The target is a copper chaperone from an Armatimonadota bacterium.

Target sequence: MAVVVFDVPGVRYWSDRDRVERALLDLGAQPEVDVLAPEHRVIVRYDPRRVTAAELAARLVGAGYPPASMAVEGEAVR

Starting antibody Fv, numbered sequentially along each chain: VH: EVQLQESGPSLVKPSQTLSLTCSVTGDSARRMKWSWIRKFPGNKLEYMGYIDPSGDATYHPSLKSRISITRDTSKNQHYLQLSSVTTEDTATYYCANVRLDYWGEGTLVTVSA VL: DIVLTQSPATLSVTPGDSVSLSCRASQSVRDALHWYQQKSHESPRLLIKYADELESGIPSRFSGSGSGTDFTLSINSVETEDFGMYFCQQFHTFPSTFGGGTKLEIK

The two are predicted to dock like this:
Amino acid sequence: MAVVVFDVPGVRYWSDRDRVERALLDLGAQPEVDVLAPEHRVIVRYDPRRVTAAELAARLVGAGYPPASMAVEGEAVR
Amino acid sequence: EVQLQESGPSLVKPSQTLSLTCSVTGDSARRMKWSWIRKFPGNKLEYMGYIDPSGDATYHPSLKSRISITRDTSKNQHYLQLSSVTTEDTATYYCANVRLDYWGEGTLVTVSA
Amino acid sequence: DIVLTQSPATLSVTPGDSVSLSCRASQSVRDALHWYQQKSHESPRLLIKYADELESGIPSRFSGSGSGTDFTLSINSVETEDFGMYFCQQFHTFPSTFGGGTKLEIK
């Protein structure tokens, strides 16, 4: 499992959490999504063999939540 | 498909702690966020709070000092505790997912001396 | 907190009538509004998501419209099983809040 952290300025309201989760969970890889609306952050834990961080970013863009930056964190958390 | 069922005592005395259990069955339950809602006499609904898969809970500000929502993933259960109850806490209590498309049957809790 | 005001409080109709139920928010909730039906002794049932998206399994006589602060639930040709309470819910900001409800009853 890998972790990517997106800075997403468009995530501001409680409802943005739901929209982001819907957009990312529609991927067949079933990533684990955590949305921190006060901090404008989307944290995704995913299987890098099934989906890439770039594909996750593209899905956020397509949903109207373009990230300002992303940071792919190291190896999967135990 | 997800099914939810509330359980706990139907009568609680003032100043005690109200404790309810929500039992969840069905697919994908461990990744869901779970919420508690209550319906007062007179058809007023209140969203009490929710708990995410990691165990972090978020509460309605008016309840924050006396509410606790917890979960036990191994049992597919989550719990509501509401301390220092008064008769104004008399309501039907529902558990649901955070999106409110799955609801339990509800359990009436009466707070009376 | 965002206040949702539903009107009318009670709506008395004959089966076959078409009706509209109003929900007005104290500030914009964009499209983050759901509609629910609750019959006596039952749990709420989700009817409409995101102001206008019909929930799977809900009859097409139900529809929703609106955005921002003014929302409408419409029922074309009310059937006898439609009588009960109707609630709107905003999930734009936390805490999520509900309207006071509209009772749909037989005339």

All structures and outcomes here are computed predictions, and none has been tested in the lab.

## Round 1: Light 53 and 92

Problem: The light chain takes E to F at position 53 and H to Y at position 92. Light E53 forms a salt bridge with target R22, while light H92 rests against target Y13 and hydrogen-bonds to target W14 and S15. What do larger rings do here?

Solution: The design ranks worse, and both mutations are dropped. Light F53 finds no steady contact, and light Y92 keeps the backbone bonds but loses an additional hydrogen bond to target S15. Losing these polar contacts is the likely cost.

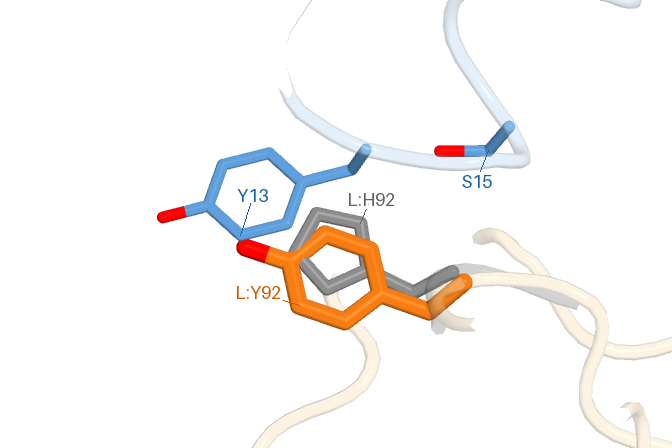
Light H to Y at position 92, with the old side chain gray, the new one orange, and target Y13 and S15 blue. Throughout, dashed lines are the polar contacts of just the one model drawn; the discussion ignores those that don't recur across predictions.

## Round 2: Heavy 98, light 30

Problem: Heavy V98 touches target W14. Light R30 bonds to target S15 and D16 but sits near the like-charged target R19. How do V to I at heavy position 98 and R to Y at light position 30 fare?

Solution: The modelled interface improves, making this the best design so far. Heavy I98 reaches target R17 as well as W14. Light Y30 has no steady contact, and light H92 loses a hydrogen bond to target S15. Fuller packing, reduced repulsion or both may outweigh the lost bonds.

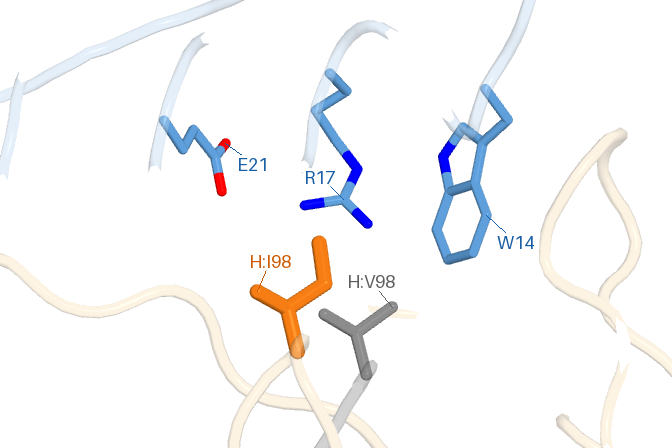
Heavy V to I at position 98, beside target W14, R17 and E21.

## Round 3: Light 32 and 50

Problem: The light chain takes A to S at position 32 and Y to H at position 50. Light A32 grazes target S15, while light Y50 hydrogen-bonds to target D18 and lies against R19 and R22. How does this charged patch respond?

Solution: The variant ranks far worse and is discarded. Light S32 hydrogen-bonds to target R19, and light H50 to target D18 and R22, but the smaller ring no longer covers R19. The added bonds may be a poor substitute for tyrosine's broad surface.

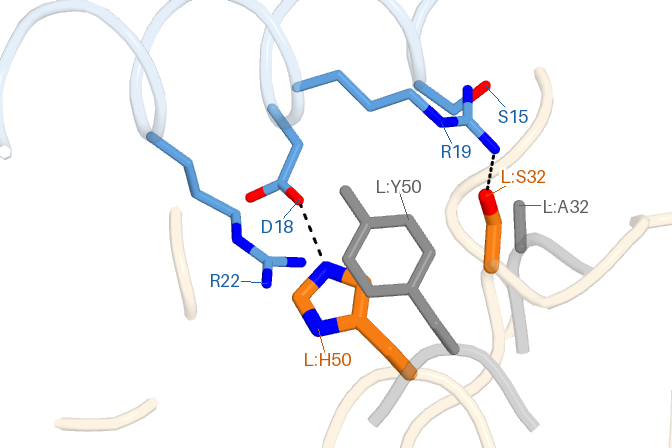
Light Y to H at position 50 and A to S at position 32, with target S15, D18, R19 and R22.

## Round 4: Heavy 50, 53 and 99, light 96

Problem: The heavy chain takes Y to T at position 50, P to N at position 53 and R to I at position 99, alongside S to N at light position 96. Heavy Y50 hugs and hydrogen-bonds to target W14, which light S96 only brushes. Heavy P53 touches target E32, and heavy R99 pairs with target D18 while leaning on R22. What is the net effect?

Solution: The predicted effect is strongly negative, so nothing is kept. Light N96 hydrogen-bonds to target W14, heavy N53 still touches target E32, and heavy I99 meets target D18 and R22 without a salt bridge. Heavy positions 47, 50 and 98 all lose hold of target W14, which plausibly outweighs the polar contacts gained elsewhere.

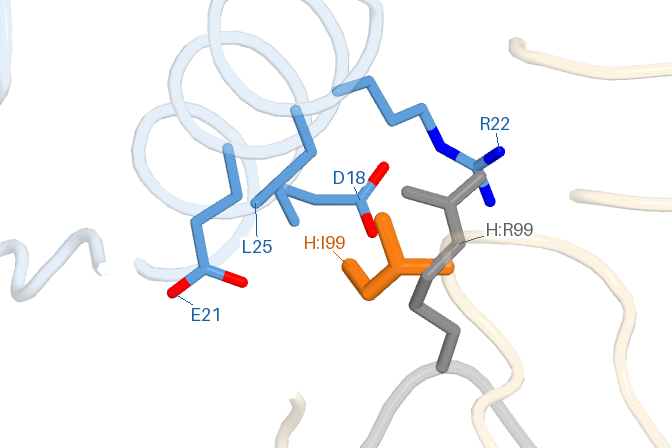
Heavy R to I at position 99, near target D18, E21, R22 and L25.

## Round 5: Position 50 on both chains

Problem: Heavy Y50 holds target W14, and light Y50 spans target D18, R19 and R22. What follows from Y to I at heavy position 50 and Y to Q at light position 50?

Solution: The modelled interface deteriorates sharply, and both tyrosines stay. The variant cannot be placed reliably on the target, so its contacts are unknown. Each tyrosine combines a ring with a hydroxyl, a pairing neither replacement offers.

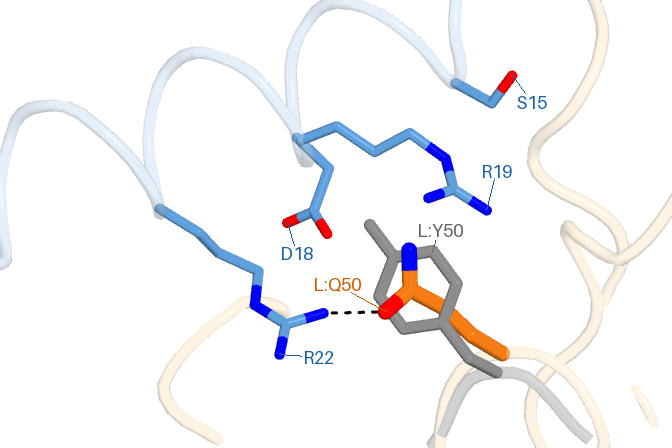
Light Y to Q at position 50, with target S15, D18, R19 and R22.

## Round 6: Heavy 50, light 91

Problem: The mutations are Y to D at heavy position 50 and F to Y at light position 91. Both original rings touch target W14, and light F91 also meets target S15 and D18. What does added polarity do?

Solution: It is predicted to be very damaging, and neither mutation survives. No dependable pose emerges to explain why, though aspartate seems a poor partner for tryptophan's largely nonpolar surface.

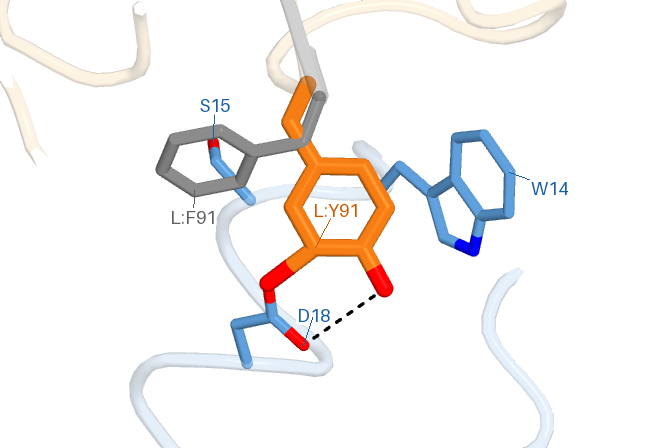
Light F to Y at position 91, beside target W14, S15 and D18.

## Round 7: Heavy 33 and 50

Problem: Heavy K33 forms a salt bridge with target E21 and bonds to the backbone of target V33, while heavy Y50 sits against target W14. What happens with K to Y at heavy position 33 and Y to H at heavy position 50?

Solution: The pair ranks far worse and is set aside. Its placement is uncertain, but tyrosine cannot supply lysine's charge, and histidine may be too small to cover target W14.

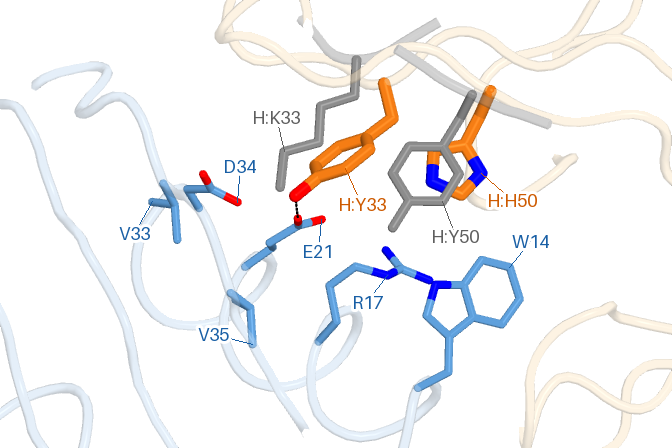
Heavy K to Y at position 33 and Y to H at position 50, with target W14, R17, E21 and V33 to V35.

## Round 8: Heavy 99, light 50

Problem: Heavy R99 and light Y50 both bond to target D18 and touch target R22. How do R to D at heavy position 99 and Y to D at light position 50 suit these mixed charges?

Solution: The predicted effect is strongly negative, leaving the best design so far unchanged. There is no trustworthy pose, but repulsion between the new acids and target D18 is a reasonable guess.

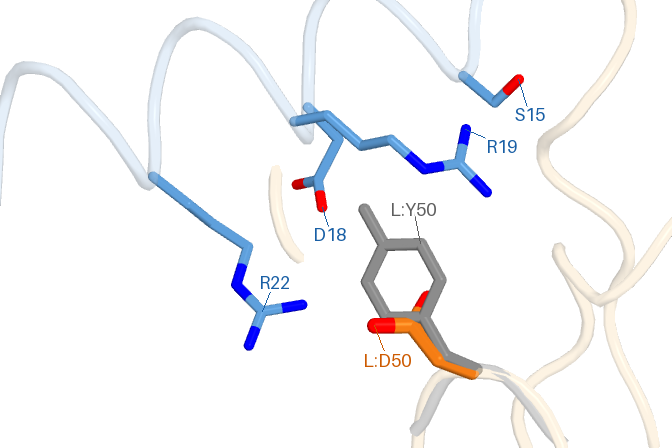
Light Y to D at position 50, laid onto the earlier design's pose beside target S15, D18, R19 and R22.

## Round 9: Heavy 31, light 50

Problem: R to I at heavy position 31 accompanies Y to H at light position 50. Heavy R31 bonds to the backbone of target Q30, and light Y50 covers target D18, R19 and R22. How does histidine fare in this company?

Solution: The modelled interface deteriorates greatly, and both mutations are rejected. Heavy I31 has no steady contact, heavy R99 stops resting on target R22, and light H50 again misses target R19. The parallel with round 3 points toward histidine without isolating it.

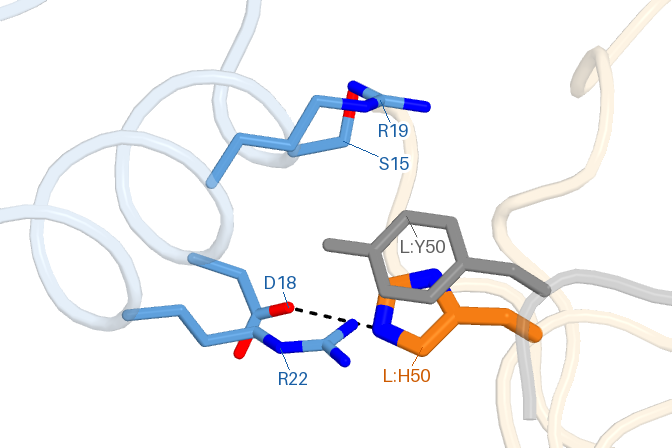
Light Y to H at position 50, facing target S15, D18, R19 and R22.

## Round 10: Heavy 50 and 99, light 32 and 53

Problem: The heavy chain takes Y to K at position 50 and R to F at position 99; the light takes A to L at position 32 and E to T at position 53. In order, the old residues hold target W14, pair with target D18, graze target S15 and pair with target R22. Where does this combination rank?

Solution: It ranks far worse and is abandoned. No reliable pose is available, though removing salt bridges along with an aromatic contact could account for the decline.

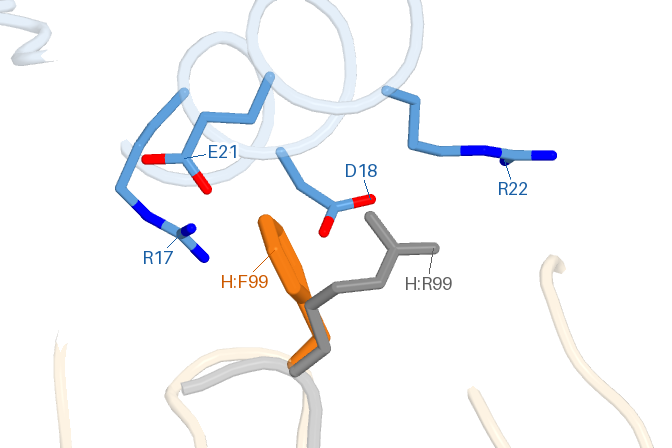
Heavy R to F at position 99, laid onto the earlier design's pose near target R17, D18, E21 and R22.

## Round 11: Heavy 98, light 53

Problem: Heavy I98 nestles against target W14 and R17, and light E53 pairs with target R22. What comes of I to L at heavy position 98 and E to S at light position 53?

Solution: The pair is predicted to be highly damaging and is not retained. Heavy L98 keeps the same partners, while light S53 has none. The missing salt bridge is the visible suspect, although leucine's different branching may contribute.

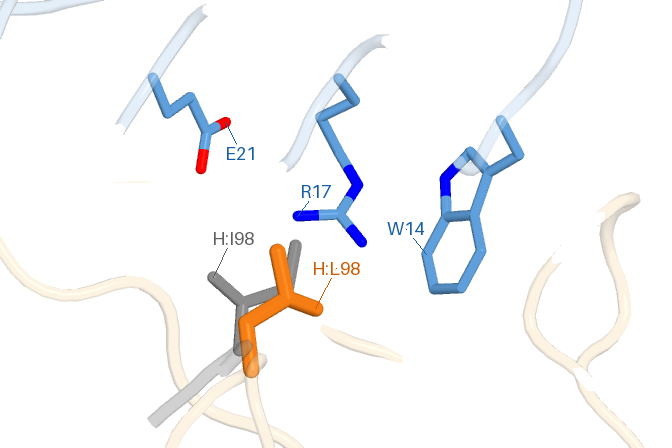
Heavy I to L at position 98, with target W14, R17 and E21.

## Round 12: Heavy 32 and 52, light 30 and 92

Problem: The heavy chain takes M to F at position 32 and D to S at position 52; the light takes Y to R at position 30 and H to F at position 92. Heavy M32 and light Y30 lack steady target contacts, heavy D52 lies near the like-charged target D34, and light H92 meets target Y13, W14 and S15. Which way does the interface move?

Solution: The modelled interface improves, and all four mutations enter the best design so far. Heavy S52 just skims target D34, and heavy F32 still has no steady contact. The restored light R30 leans on target Y13, as does light F92, which preserves the backbone bonds. Relief of acid repulsion is a plausible contributor, but no mutation can be credited alone.

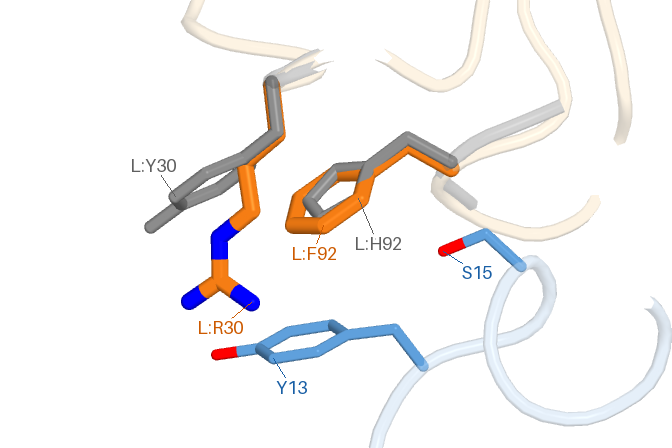
Light H to F at position 92 and Y to R at position 30, beside target Y13 and S15.

## Round 13: Heavy 29 and 53

Problem: Heavy A29 has no steady target contact, and heavy P53 now only brushes target E32. What do A to S at heavy position 29 and P to Y at heavy position 53 change?

Solution: They are predicted to be advantageous, and both carry forward. Heavy Y53 lies along target E32, V33 and D34, while heavy S29 grazes target Q30. Target D34 gains hydrogen bonds from the backbone of heavy Y53 and S54, plus a salt bridge with heavy K33. Light S96 also settles against target W14. Replacing proline frees a backbone NH and adds an aromatic ring, which probably helps the loop fit this strand.

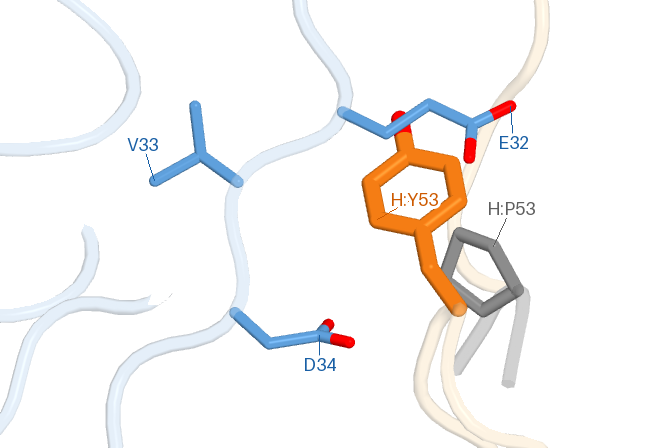
Heavy P to Y at position 53, with target E32, V33 and D34.

## Round 14: Heavy 31, light 50

Problem: Heavy R31 now forms a salt bridge with target E32, and light Y50 contacts target D18 and R19. How do R to L at heavy position 31 and Y to E at light position 50 compare?

Solution: The variant ranks worse and is dropped. Heavy L31 trades its salt bridge for contact with target Q30. Light E50 pairs with target R22 but sits close to target D18, so repulsion may offset that attraction.

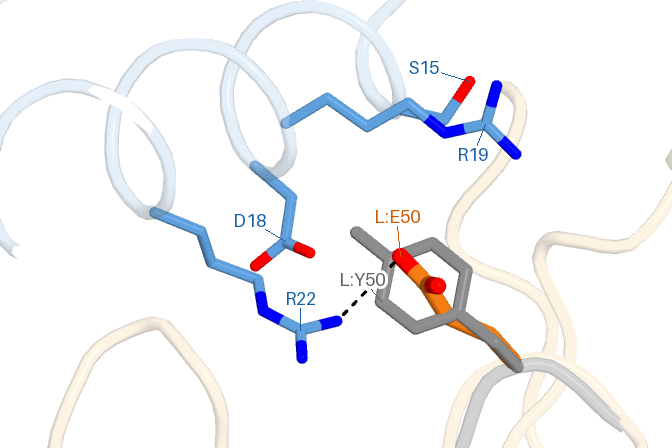
Light Y to E at position 50, near target S15, D18, R19 and R22.

## Round 15: Heavy 98, light 91

Problem: Heavy I98 touches target W14 and R17, and light F91 touches target W14, S15 and D18. What is the effect of I to M at heavy position 98 with F to Y at light position 91?

Solution: The predicted effect is strongly negative, and neither is adopted. Heavy M98 keeps the same partners, but light Y91 gives up packing against target S15 and D18 for R17, and heavy Y50 loses its hydrogen bond to target W14. The pocket around that tryptophan seems sensitive to small changes in shape.

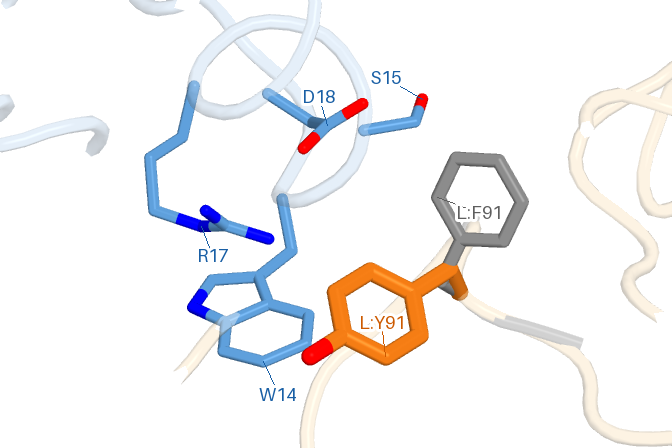
Light F to Y at position 91, with target W14, S15, R17 and D18.

## What the predictions favor

The overall best design comes from round 13 and ranks far better than the start, with a confidently predicted interface. Its heavy chain carries A to S at position 29, M to F at 32, D to S at 52, P to Y at 53 and V to I at 98. Its light chain carries H to F at position 92.

Final sequence: VH: EVQLQESGPSLVKPSQTLSLTCSVTGDSSRRFKWSWIRKFPGNKLEYMGYISYSGDATYHPSLKSRISITRDTSKNQHYLQLSSVTTEDTATYYCANIRLDYWGEGTLVTVSA VL: DIVLTQSPATLSVTPGDSVSLSCRASQSVRDALHWYQQKSHESPRLLIKYADELESGIPSRFSGSGSGTDFTLSINSVETEDFGMYFCQQFFTFPSTFGGGTKLEIK

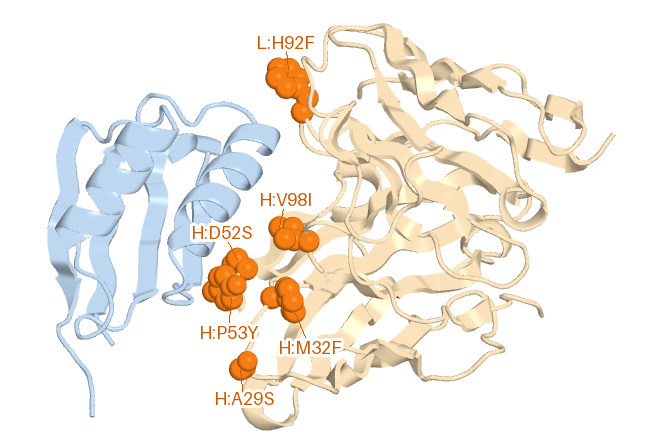
The final complex, with the target pale blue, the binder pale orange and side chains that differ from the start as orange spheres.

Every round changes several residues, so preferences at single positions are inferences. The predictions favor a snug, largely aromatic pocket around target W14, built from heavy Y47, Y50 and I98 and light F91, F94 and S96. Next to it, light F92 offers a ring to target Y13 and backbone bonds to target W14 and S15.

Along the target's helix, they favor opposite charges: heavy K33 for target E21, heavy R99 for target D18, light D31 for target R19 and light E53 for target R22. A neutral tyrosine at light 50 suits the spot where the charges mix. At the target's acidic strand, they favor heavy R31, an uncharged heavy S52 and an aromatic heavy Y53.

The changes to avoid are replacing either chain's Y50, removing the salt bridges, placing acids near target D18 or D34, and assuming that a similar side chain can stand in for heavy I98 or light F91.